Biochemist: A phenylalanine lies exposed on a strand of our target, an ABC transporter domain-containing protein, amid leucines and charged side chains. What suits such a site? We start from an 88-residue minibinder.

Target: MSDLIRLDAVSRRFTLGGSEVAALDRVSLRVAEGEYLAVMGPSGSGKSTLLNVLGLLDRPDEGRYWLGGEDTATLSEPALAQLRGHRIGFVFQSFHLISRLTARENVELPLMLCGITPAERHRRSQQLLGELGLENRAGHRPAELSGGQRQRVAIARAMAMAPRLILADEPTGNLDSRSGEEVITLLEGLNREQGITLVVVTHDPRLGERAGRRILMNDGRINIDSGGG

Starting binder: MKREAKLFFSLFFFHLFSSFSSGKIDEFFEEKEDLFEDLLEEFGIDPEYFFKKLQEAYDSRGNKKIAIKILKELKAEVMRFIEEEEKR

This is the structural model for those sequences.
């Protein structure tokens, strides 16, 4: 199938302590639509920087990034923001649910930020919460939810705009073993049943073993790529 | 953490600029302002300052160029703050 993600010799550098650090050093990567990719490696290997580039949160300093065939280097900041909001869902280790908002309101956040009407937002959030077994928790605030329930709300939020790509940063890192397994199964289902492309940054070997493809990063480079996709 | 802030605020500002351009800014402020206090607090941004700047842009809504300039400056300040806090 066609590639959803194409990186061509992407580099990203930061100034740290007065000198430049190459957080990514000419990284090339192609991810097909519907792939489930695990990105692994030690702290400082470039995993988070790669996720930021893939999520359109950082621009490459060198190289090119195409998302869905669109050359992101040619896009204005408004066009990038639109692409982020419509094509990419994010799942975070610490959930980042808004504490004053209910579960439903948290799921509606991306819809509201993209200008979707209240009636449509309510319908979509109700559908997603029902699919994730949270319809009875829709009116609860995050403090009233378990860690596993919070992560399912966060996944529903990531799905709200029906994205082609979900980027997950350590999605099981704050969960007990059982809740972690449930979240892994949920993410696999999104990939297998809905064809969503899934890129997971993780140290959890269970996620690494379940992904169809694994890459191991070190020093801003891809060292190993299983090519399993 | 800073990735989440960049995500939410870039999308927020995109829709805000679009609402000014389309003339739907009243709907935007009615729906968005109630939402963002906890978002701001989660990322360490002073809600009182942020909403003061939004109010300045709203008060200038009769002149799109002025309102958009205020919002671009606010966006730049927020993004610099997020980046500087990451370094601390």
């Amino acid at each position: 199938m066609s590639d959803l993600i194409r990186l061509d010799a992407v580099s990203r550098r930061f100034t740290l302590g007065g000198s430049e650090v190459a957080a990514l050093d000419r990284v090339s990567l192609r991810v097909a639509e519907g792939e489930y990719l695990a990105v692994m490696g030690p702290s400082g290997s470039g995993k988070s920087t790669l996720l930021n580039v893939l999520g359109l949160l950082d621009r490459p300093d060198e190289g090119r990034y195409w998302l869905g065939g669109e050359d992101t280097a040619t896009l204005s900041e408004p066009a990038l923001a639109q692409l982020r909001g419509h094509r990419i869902g994010f799942v975070f280790q610490s959930f980042h649910l808004i504490s004053r908002l209910t579960a439903r309101e948290n799921v509606e956040l991306p819809l509201m930020l993209c200008g979707i009407t209240p009636a449509e937002r309510h319908r979509r959030s109700q559908q997603l919460l029902g699919e994730l077994g949270l319809e009875n928790r829709a009116g609860h605030r995050p403090a009233e939810l378990s860690g596993g329930q919070r992560q399912r709300v966060a996944i529903a939020r990531a799905m709200a705009m029906a994205p082609r790509l979900i980027l997950a940063d350590e999605p099981t890192g704050n969960l007990d073993s059982r809740s972690g397994e449930e979240v892994i199964t949920l993410l696999e289902g999104l990939n297998r049943e809905q064809g969503i492309t899934l890129v997971v940054v993780t140290h959890d070997p269970r996620l690494g073993e379940r992904a169809g493809r694994r890459i191991l990063m070190n020093d801003g480079r891809i060292n190993i790529d299983s090519g399993g996709g | 953490m800073k990735r989440e802030a960049k995500l939410f605020f870039s999308l927020f500002f995109f829709h805000l600029f679009s609402s000014f351009s389309s003339g739907k800014i009243d709907e935007f402020f009615e729906e968005k302002e109630d939402l963002f206090e906890d978002l701001l607090e989660e990322f360490g941004i002073d809600p009182e300052y942020f909403f003061k700047k939004l109010q300045e842009a709203y008060d200038s809504r009769g002149n799109k160029k002025i309102a958009i300039k205020i919002l671009k400056e606010l966006k730049a300040e927020v993004m610099r703050f997020i980046e500087e806090e990451e370094k601390r």

Structural biologist: That residue is the target's F92, and the binder covers the site with its first two helices. Every structure and outcome here is computed, from predicted complexes assessed at their interface, and none is measured.

Biochemist: What about R to Q at position 3 of the binder, with E to F at position 4?

Structural biologist: In helix 1, R3 forms a salt bridge with target D169, while E4 touches target F92 and hydrogen-bonds to H96. Predicted binding is essentially unchanged. Q3 keeps a hydrogen bond to target N52, and F4 reaches I98 and R157, so added packing may offset the lost polar bonds. Only a design that ranks higher displaces the incumbent, so neither replacement is kept.

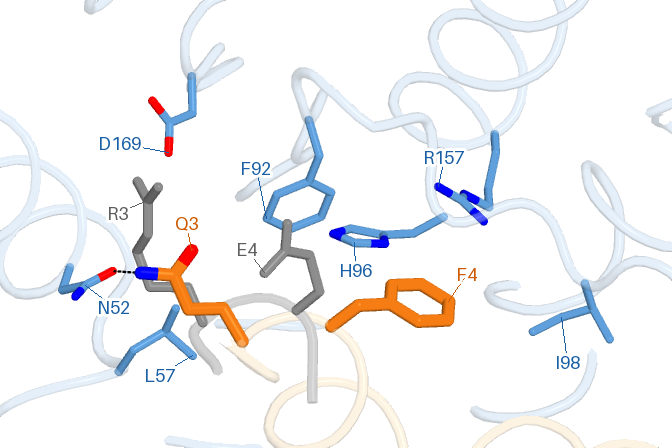
R to Q at position 3 and E to F at position 4, with old side chains gray, new ones orange, and target residues including F92, H96 and D169 blue. Only one of the repeated predictions is pictured each time, with dashes for its possible hydrogen bonds; the text goes by what most predictions agree on, which may be fewer bonds.

Biochemist: And F to G at position 8?

Structural biologist: F8 rests against target L109. The design ranks lower, and its placement on the target is uncertain. Glycine probably both empties a hydrophobic contact and loosens helix 1.

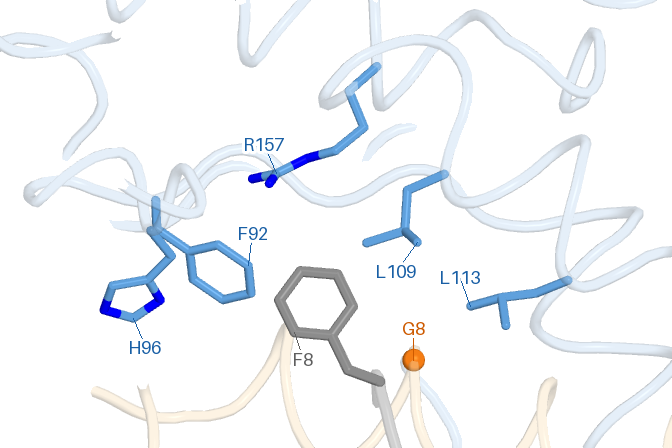
F to G at position 8, near target L109, L113 and R157.

Biochemist: In helix 2, E to Y at position 31 with D to H at position 38?

Structural biologist: E31 pairs with target R121, and D38 touches target R100. The ranking hardly moves. Y31 meets target P118, and H38 touches R100 and L101. The salt bridge seems dispensable, at least with this new packing.

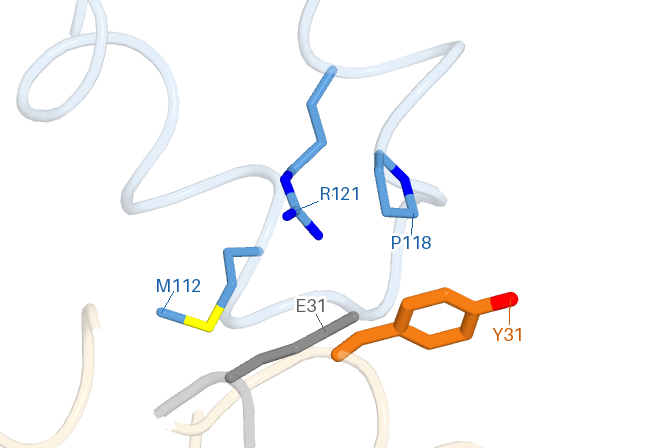
E to Y at position 31, near target P118 and R121.

Biochemist: L to Y at position 35, plus E to T at position 42?

Structural biologist: L35 lies against target L101, L109 and M112, while E42 grazes L97 and I98. The prediction is about level. Y35 trades target L109 for E105, and T42 contacts I98, apparently an even exchange.

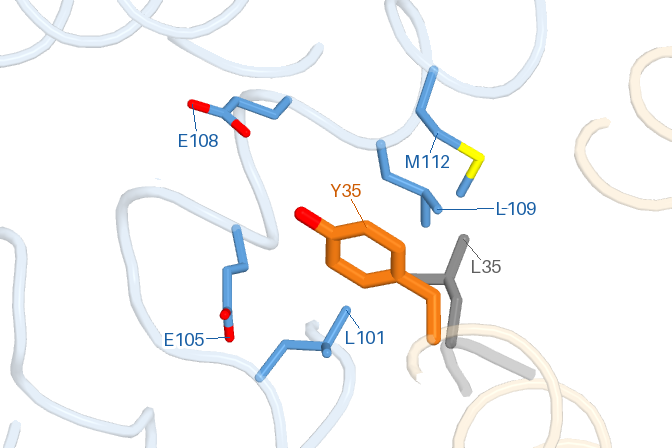
L to Y at position 35, near target L101, E105, L109 and M112.

Biochemist: What does V to L at position 78 do?

Structural biologist: V78, in helix 4, has no consistent contact with the target. Predicted binding is improved, making this the incumbent. L78 has none either, although binder L35 gains target L113 and binder F43 gains H96. The larger side chain might adjust how the helices sit, but no direct contact explains the gain.

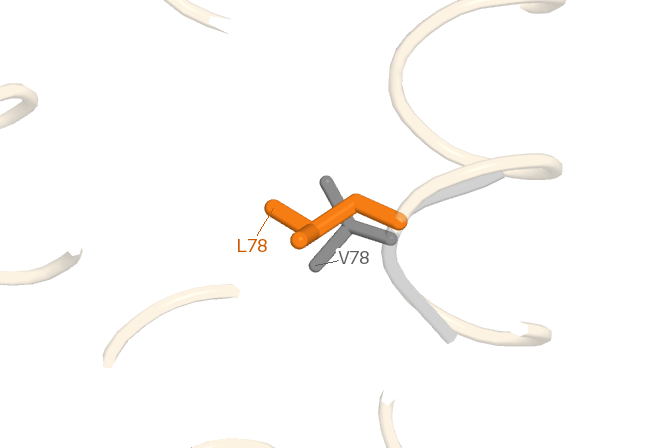
V to L at position 78, with no target residue close enough to show.

Biochemist: E to R at position 4, with E to D at position 31?

Structural biologist: E4 hydrogen-bonds to target H96, and E31 touches target M112 while pairing with R121. This comes out far behind in the prediction, with no reliable placement. Arginine may fit poorly beside H96, and aspartate may fall short of R121, but the effects aren't separated.

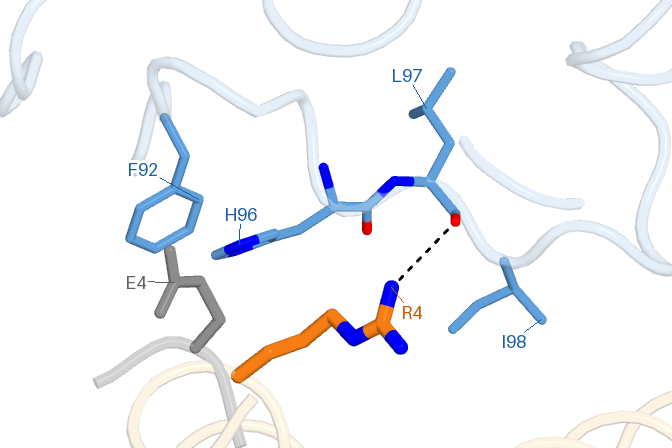
E to R at position 4, near target F92 and H96.

Biochemist: How about E to Q at position 31 and F to V at position 43?

Structural biologist: E31 has its bridge to target R121, and F43, in helix 2, leans on target H96. Predicted binding is sharply reduced, and the new contacts can't be trusted. A charge and an aromatic ring disappear together, and either could matter.

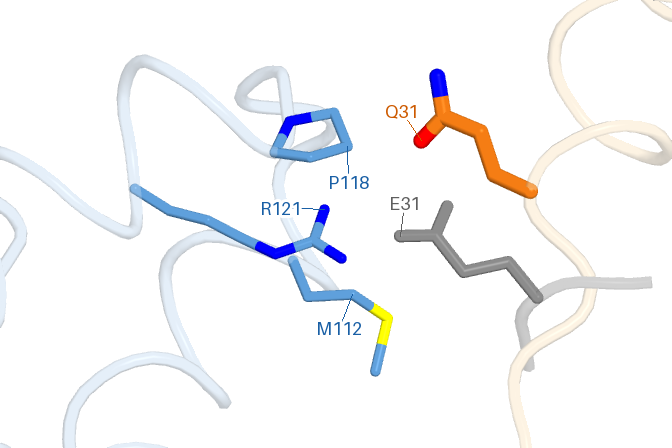
E to Q at position 31, near target M112 and R121.

Biochemist: S to Q at position 10, with E to P at position 37?

Structural biologist: S10 hydrogen-bonds to target R84, while E37 only brushes R100. The design ranks far lower and finds no clear position. Glutamine may be too long for serine's spot, and proline probably disrupts helix 2.

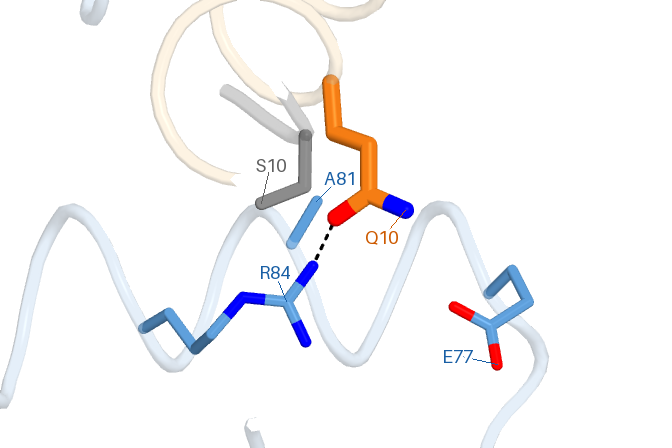
S to Q at position 10, near target A81 and R84.

Biochemist: Suppose E to R at position 4 comes with E to D at position 41?

Structural biologist: E4 sits against target F92 and H96, and E41 forms a salt bridge with target R100. Predicted binding is reduced, with the arrangement unresolved. Both designs carrying R4 fall behind, whereas the one with F4 holds level, so I suspect the positive charge more than the loss of glutamate.

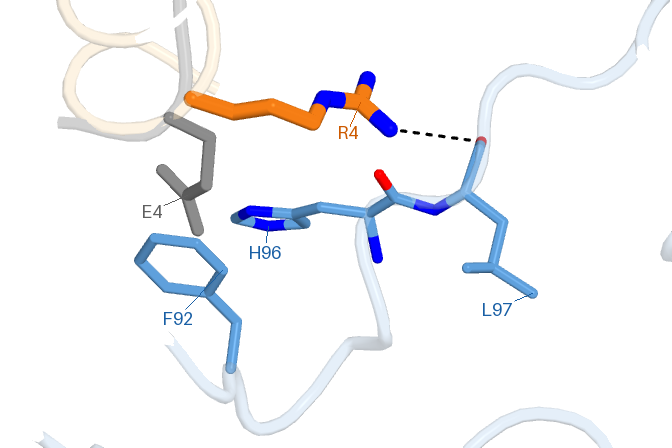
E to R at position 4, near target F92, H96 and L97.

Biochemist: And F to T at position 43 alone?

Structural biologist: F43 contacts target H96. This ranks lower, without a dependable model of the complex. The starting design lacks that contact, so the cause may lie within the binder: threonine, like valine, is smaller and beta-branched, and may support the helix poorly.

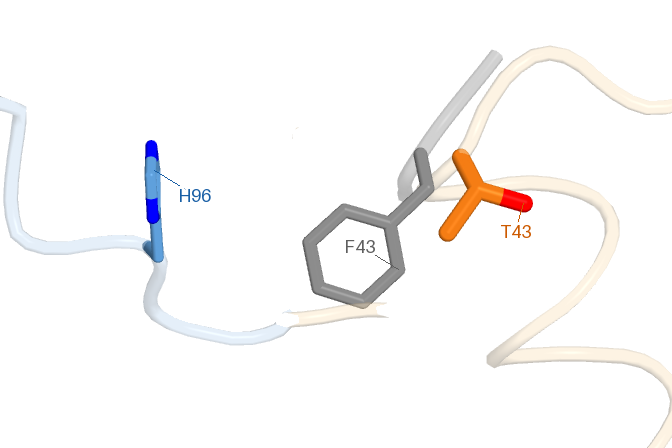
F to T at position 43, near target H96.

Biochemist: K to H at position 6, with L to R at position 39?

Structural biologist: K6 bonds to the backbone of target L57 and pairs with D58, while L39 lightly touches target I98. The design falls far behind in the prediction, and its docking is unclear. Losing the salt bridge could hurt, as could putting a charge beside a hydrophobic residue.

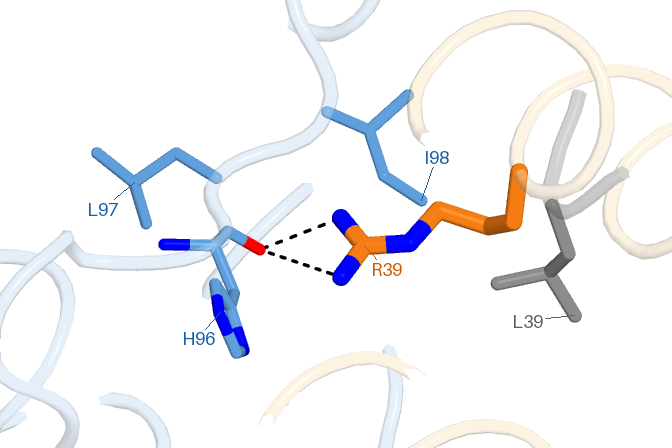
L to R at position 39, near target L97 and I98.

Biochemist: L to I at position 7, with E to R at position 86?

Structural biologist: L7 nestles against target R84, F90 and F92, and E86, in helix 4, has no lasting target partner. This ranks higher, and both replacements join the incumbent. I7 adds target L57, and R86 forms a salt bridge with D58. Better shape fit, complementary charge or both may be responsible.

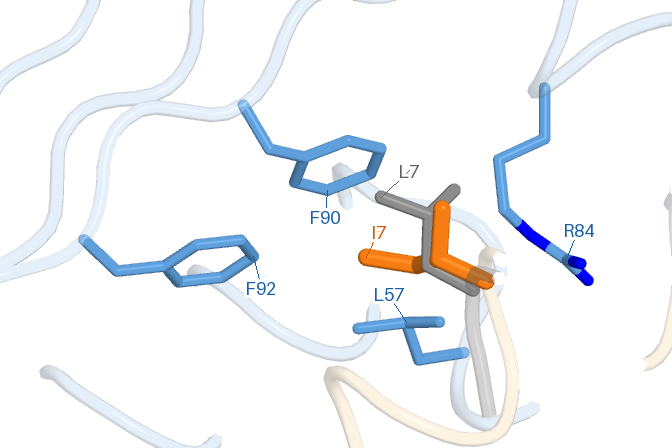
L to I at position 7, near target L57, F90 and F92.

Biochemist: Then L to F at position 11 and R to W at position 86?

Structural biologist: L11 touches target L113 and C114, and R86 holds that new bridge. Predicted binding is about unchanged. F11 meets target G85, P110 and L113, while W86 makes no stable contact. The ring may compensate for the lost bridge, or neither change may matter much.

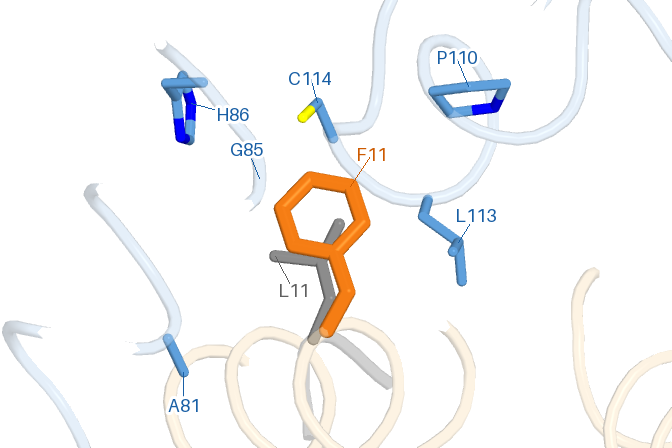
L to F at position 11, near target G85, P110 and L113.

Biochemist: L to I at position 11, with F to L at position 14?

Structural biologist: L11 contacts target L113 and C114, and F14 covers P78 and Q82. The design ranks lower. Both new residues keep those partners, and I11 adds target A81 and G85, but binder H15 loses its packing and backbone hydrogen bond with L113. Isoleucine may shift the helix, though the contacts don't settle it.

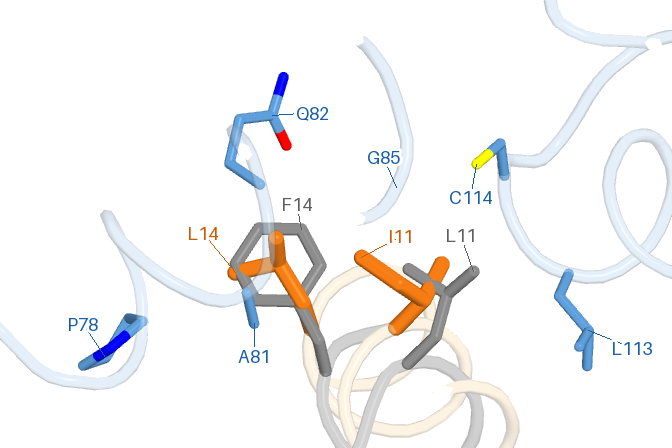
L to I at position 11 and F to L at position 14, near target P78, Q82 and L113.

Biochemist: What about F to A at position 14 by itself?

Structural biologist: That takes the ring off target P78 and Q82. The ranking stays about the same. A14 just grazes Q82, so the ring seems optional, which casts suspicion on I11 in the previous design. Binder H15 loses its hydrogen bond here too, so that loss alone is unlikely to explain the earlier drop.

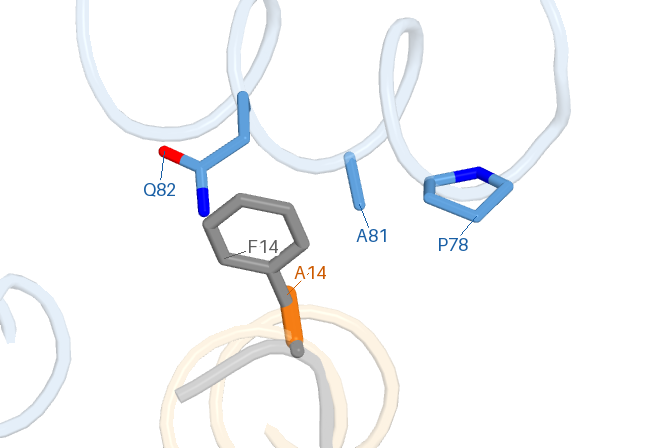
F to A at position 14, near target P78 and Q82.

Biochemist: K to G at position 32?

Structural biologist: K32, in helix 2, lies along target M112. Predicted binding is effectively unchanged. G32 scarcely reaches M112, suggesting that this lysine contributes little.

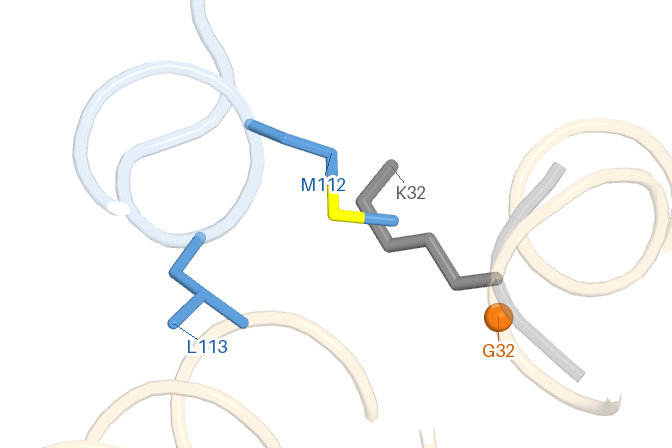
K to G at position 32, near target M112 and L113.

Biochemist: S to Q at position 10, with E to R at position 31?

Structural biologist: S10 bonds to target R84, and E31 pairs with R121. Predicted binding is greatly reduced, leaving no trustworthy contacts. R31 may repel target R121. Q10 also appears in both this and an earlier large drop, though never alone.

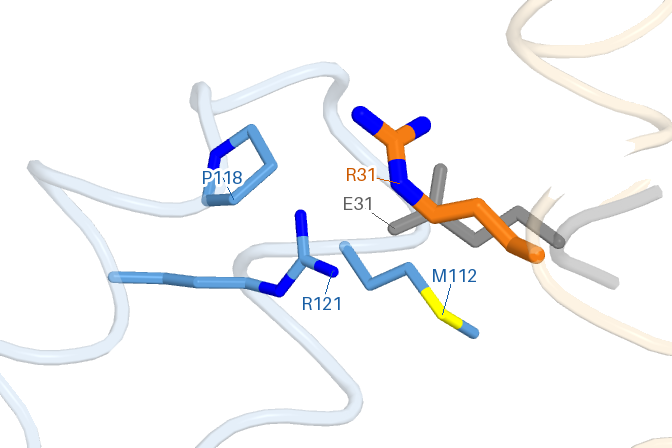
E to R at position 31, near target M112 and R121.

Biochemist: F to Y at position 8, with D to I at position 38?

Structural biologist: F8 touches target L109, while D38 now contacts I98 and forms a salt bridge with R100. This comes out far ahead in the prediction and becomes the incumbent. Y8 keeps L109, adds L113 and hydrogen-bonds to target R157. I38 lies against target R100 and L101, and binder E42 gains a bond to the backbone of S99. Tyrosine plausibly preserves the ring's packing while its hydroxyl reaches a polar partner, but I38 may share the credit.

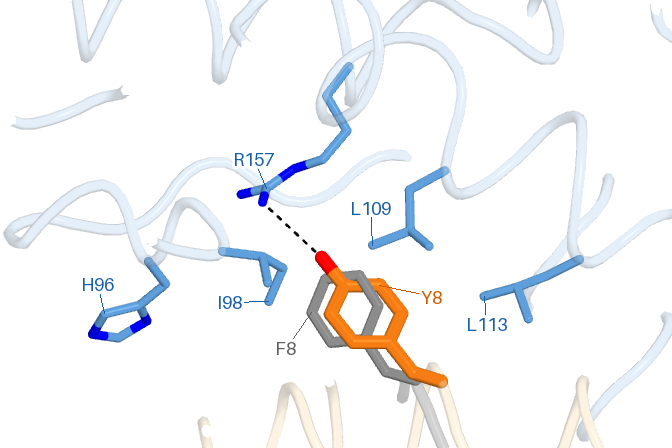
F to Y at position 8, near target L109, L113 and R157.

Biochemist: Which design is best overall?

Structural biologist: That one, which ranks far higher than the start and has a confidently predicted interface. It carries the new residues I7, Y8, I38, L78 and R86.

Final binder: MKREAKIYFSLFFFHLFSSFSSGKIDEFFEEKEDLFEILLEEFGIDPEYFFKKLQEAYDSRGNKKIAIKILKELKAELMRFIEEERKR

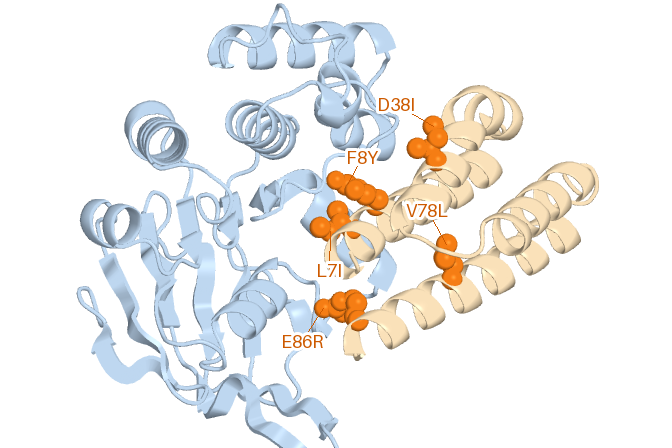
The final complex, with the target pale blue, the binder pale orange and side chains that differ from the start as orange spheres.

Biochemist: So what does this target want from a binder?

Structural biologist: The predictions favor a hydrophobic face spanning two helices: I7 against target L57 and F90, and Y8, L11, F12 and L35 around target L109 and L113. They favor tyrosine at position 8, reaching target R157, together with isoleucine at 38 beside R100 and L101. Around that face, the preferred design matches S10 to target R84, E31 to R121, E41 to R100, R3 to D169 and R86 to D58, though not every bridge appears essential. Leucine at 78 and phenylalanine at 43 seem to help indirectly, while positions 14 and 32 tolerate small residues.

The predictions disfavor glycine at 8 and threonine at 43. Less certainly, since these come only in pairs, they argue against arginine at 4, 31 or 39, glutamine at 10, isoleucine at 11 and proline within helix 2.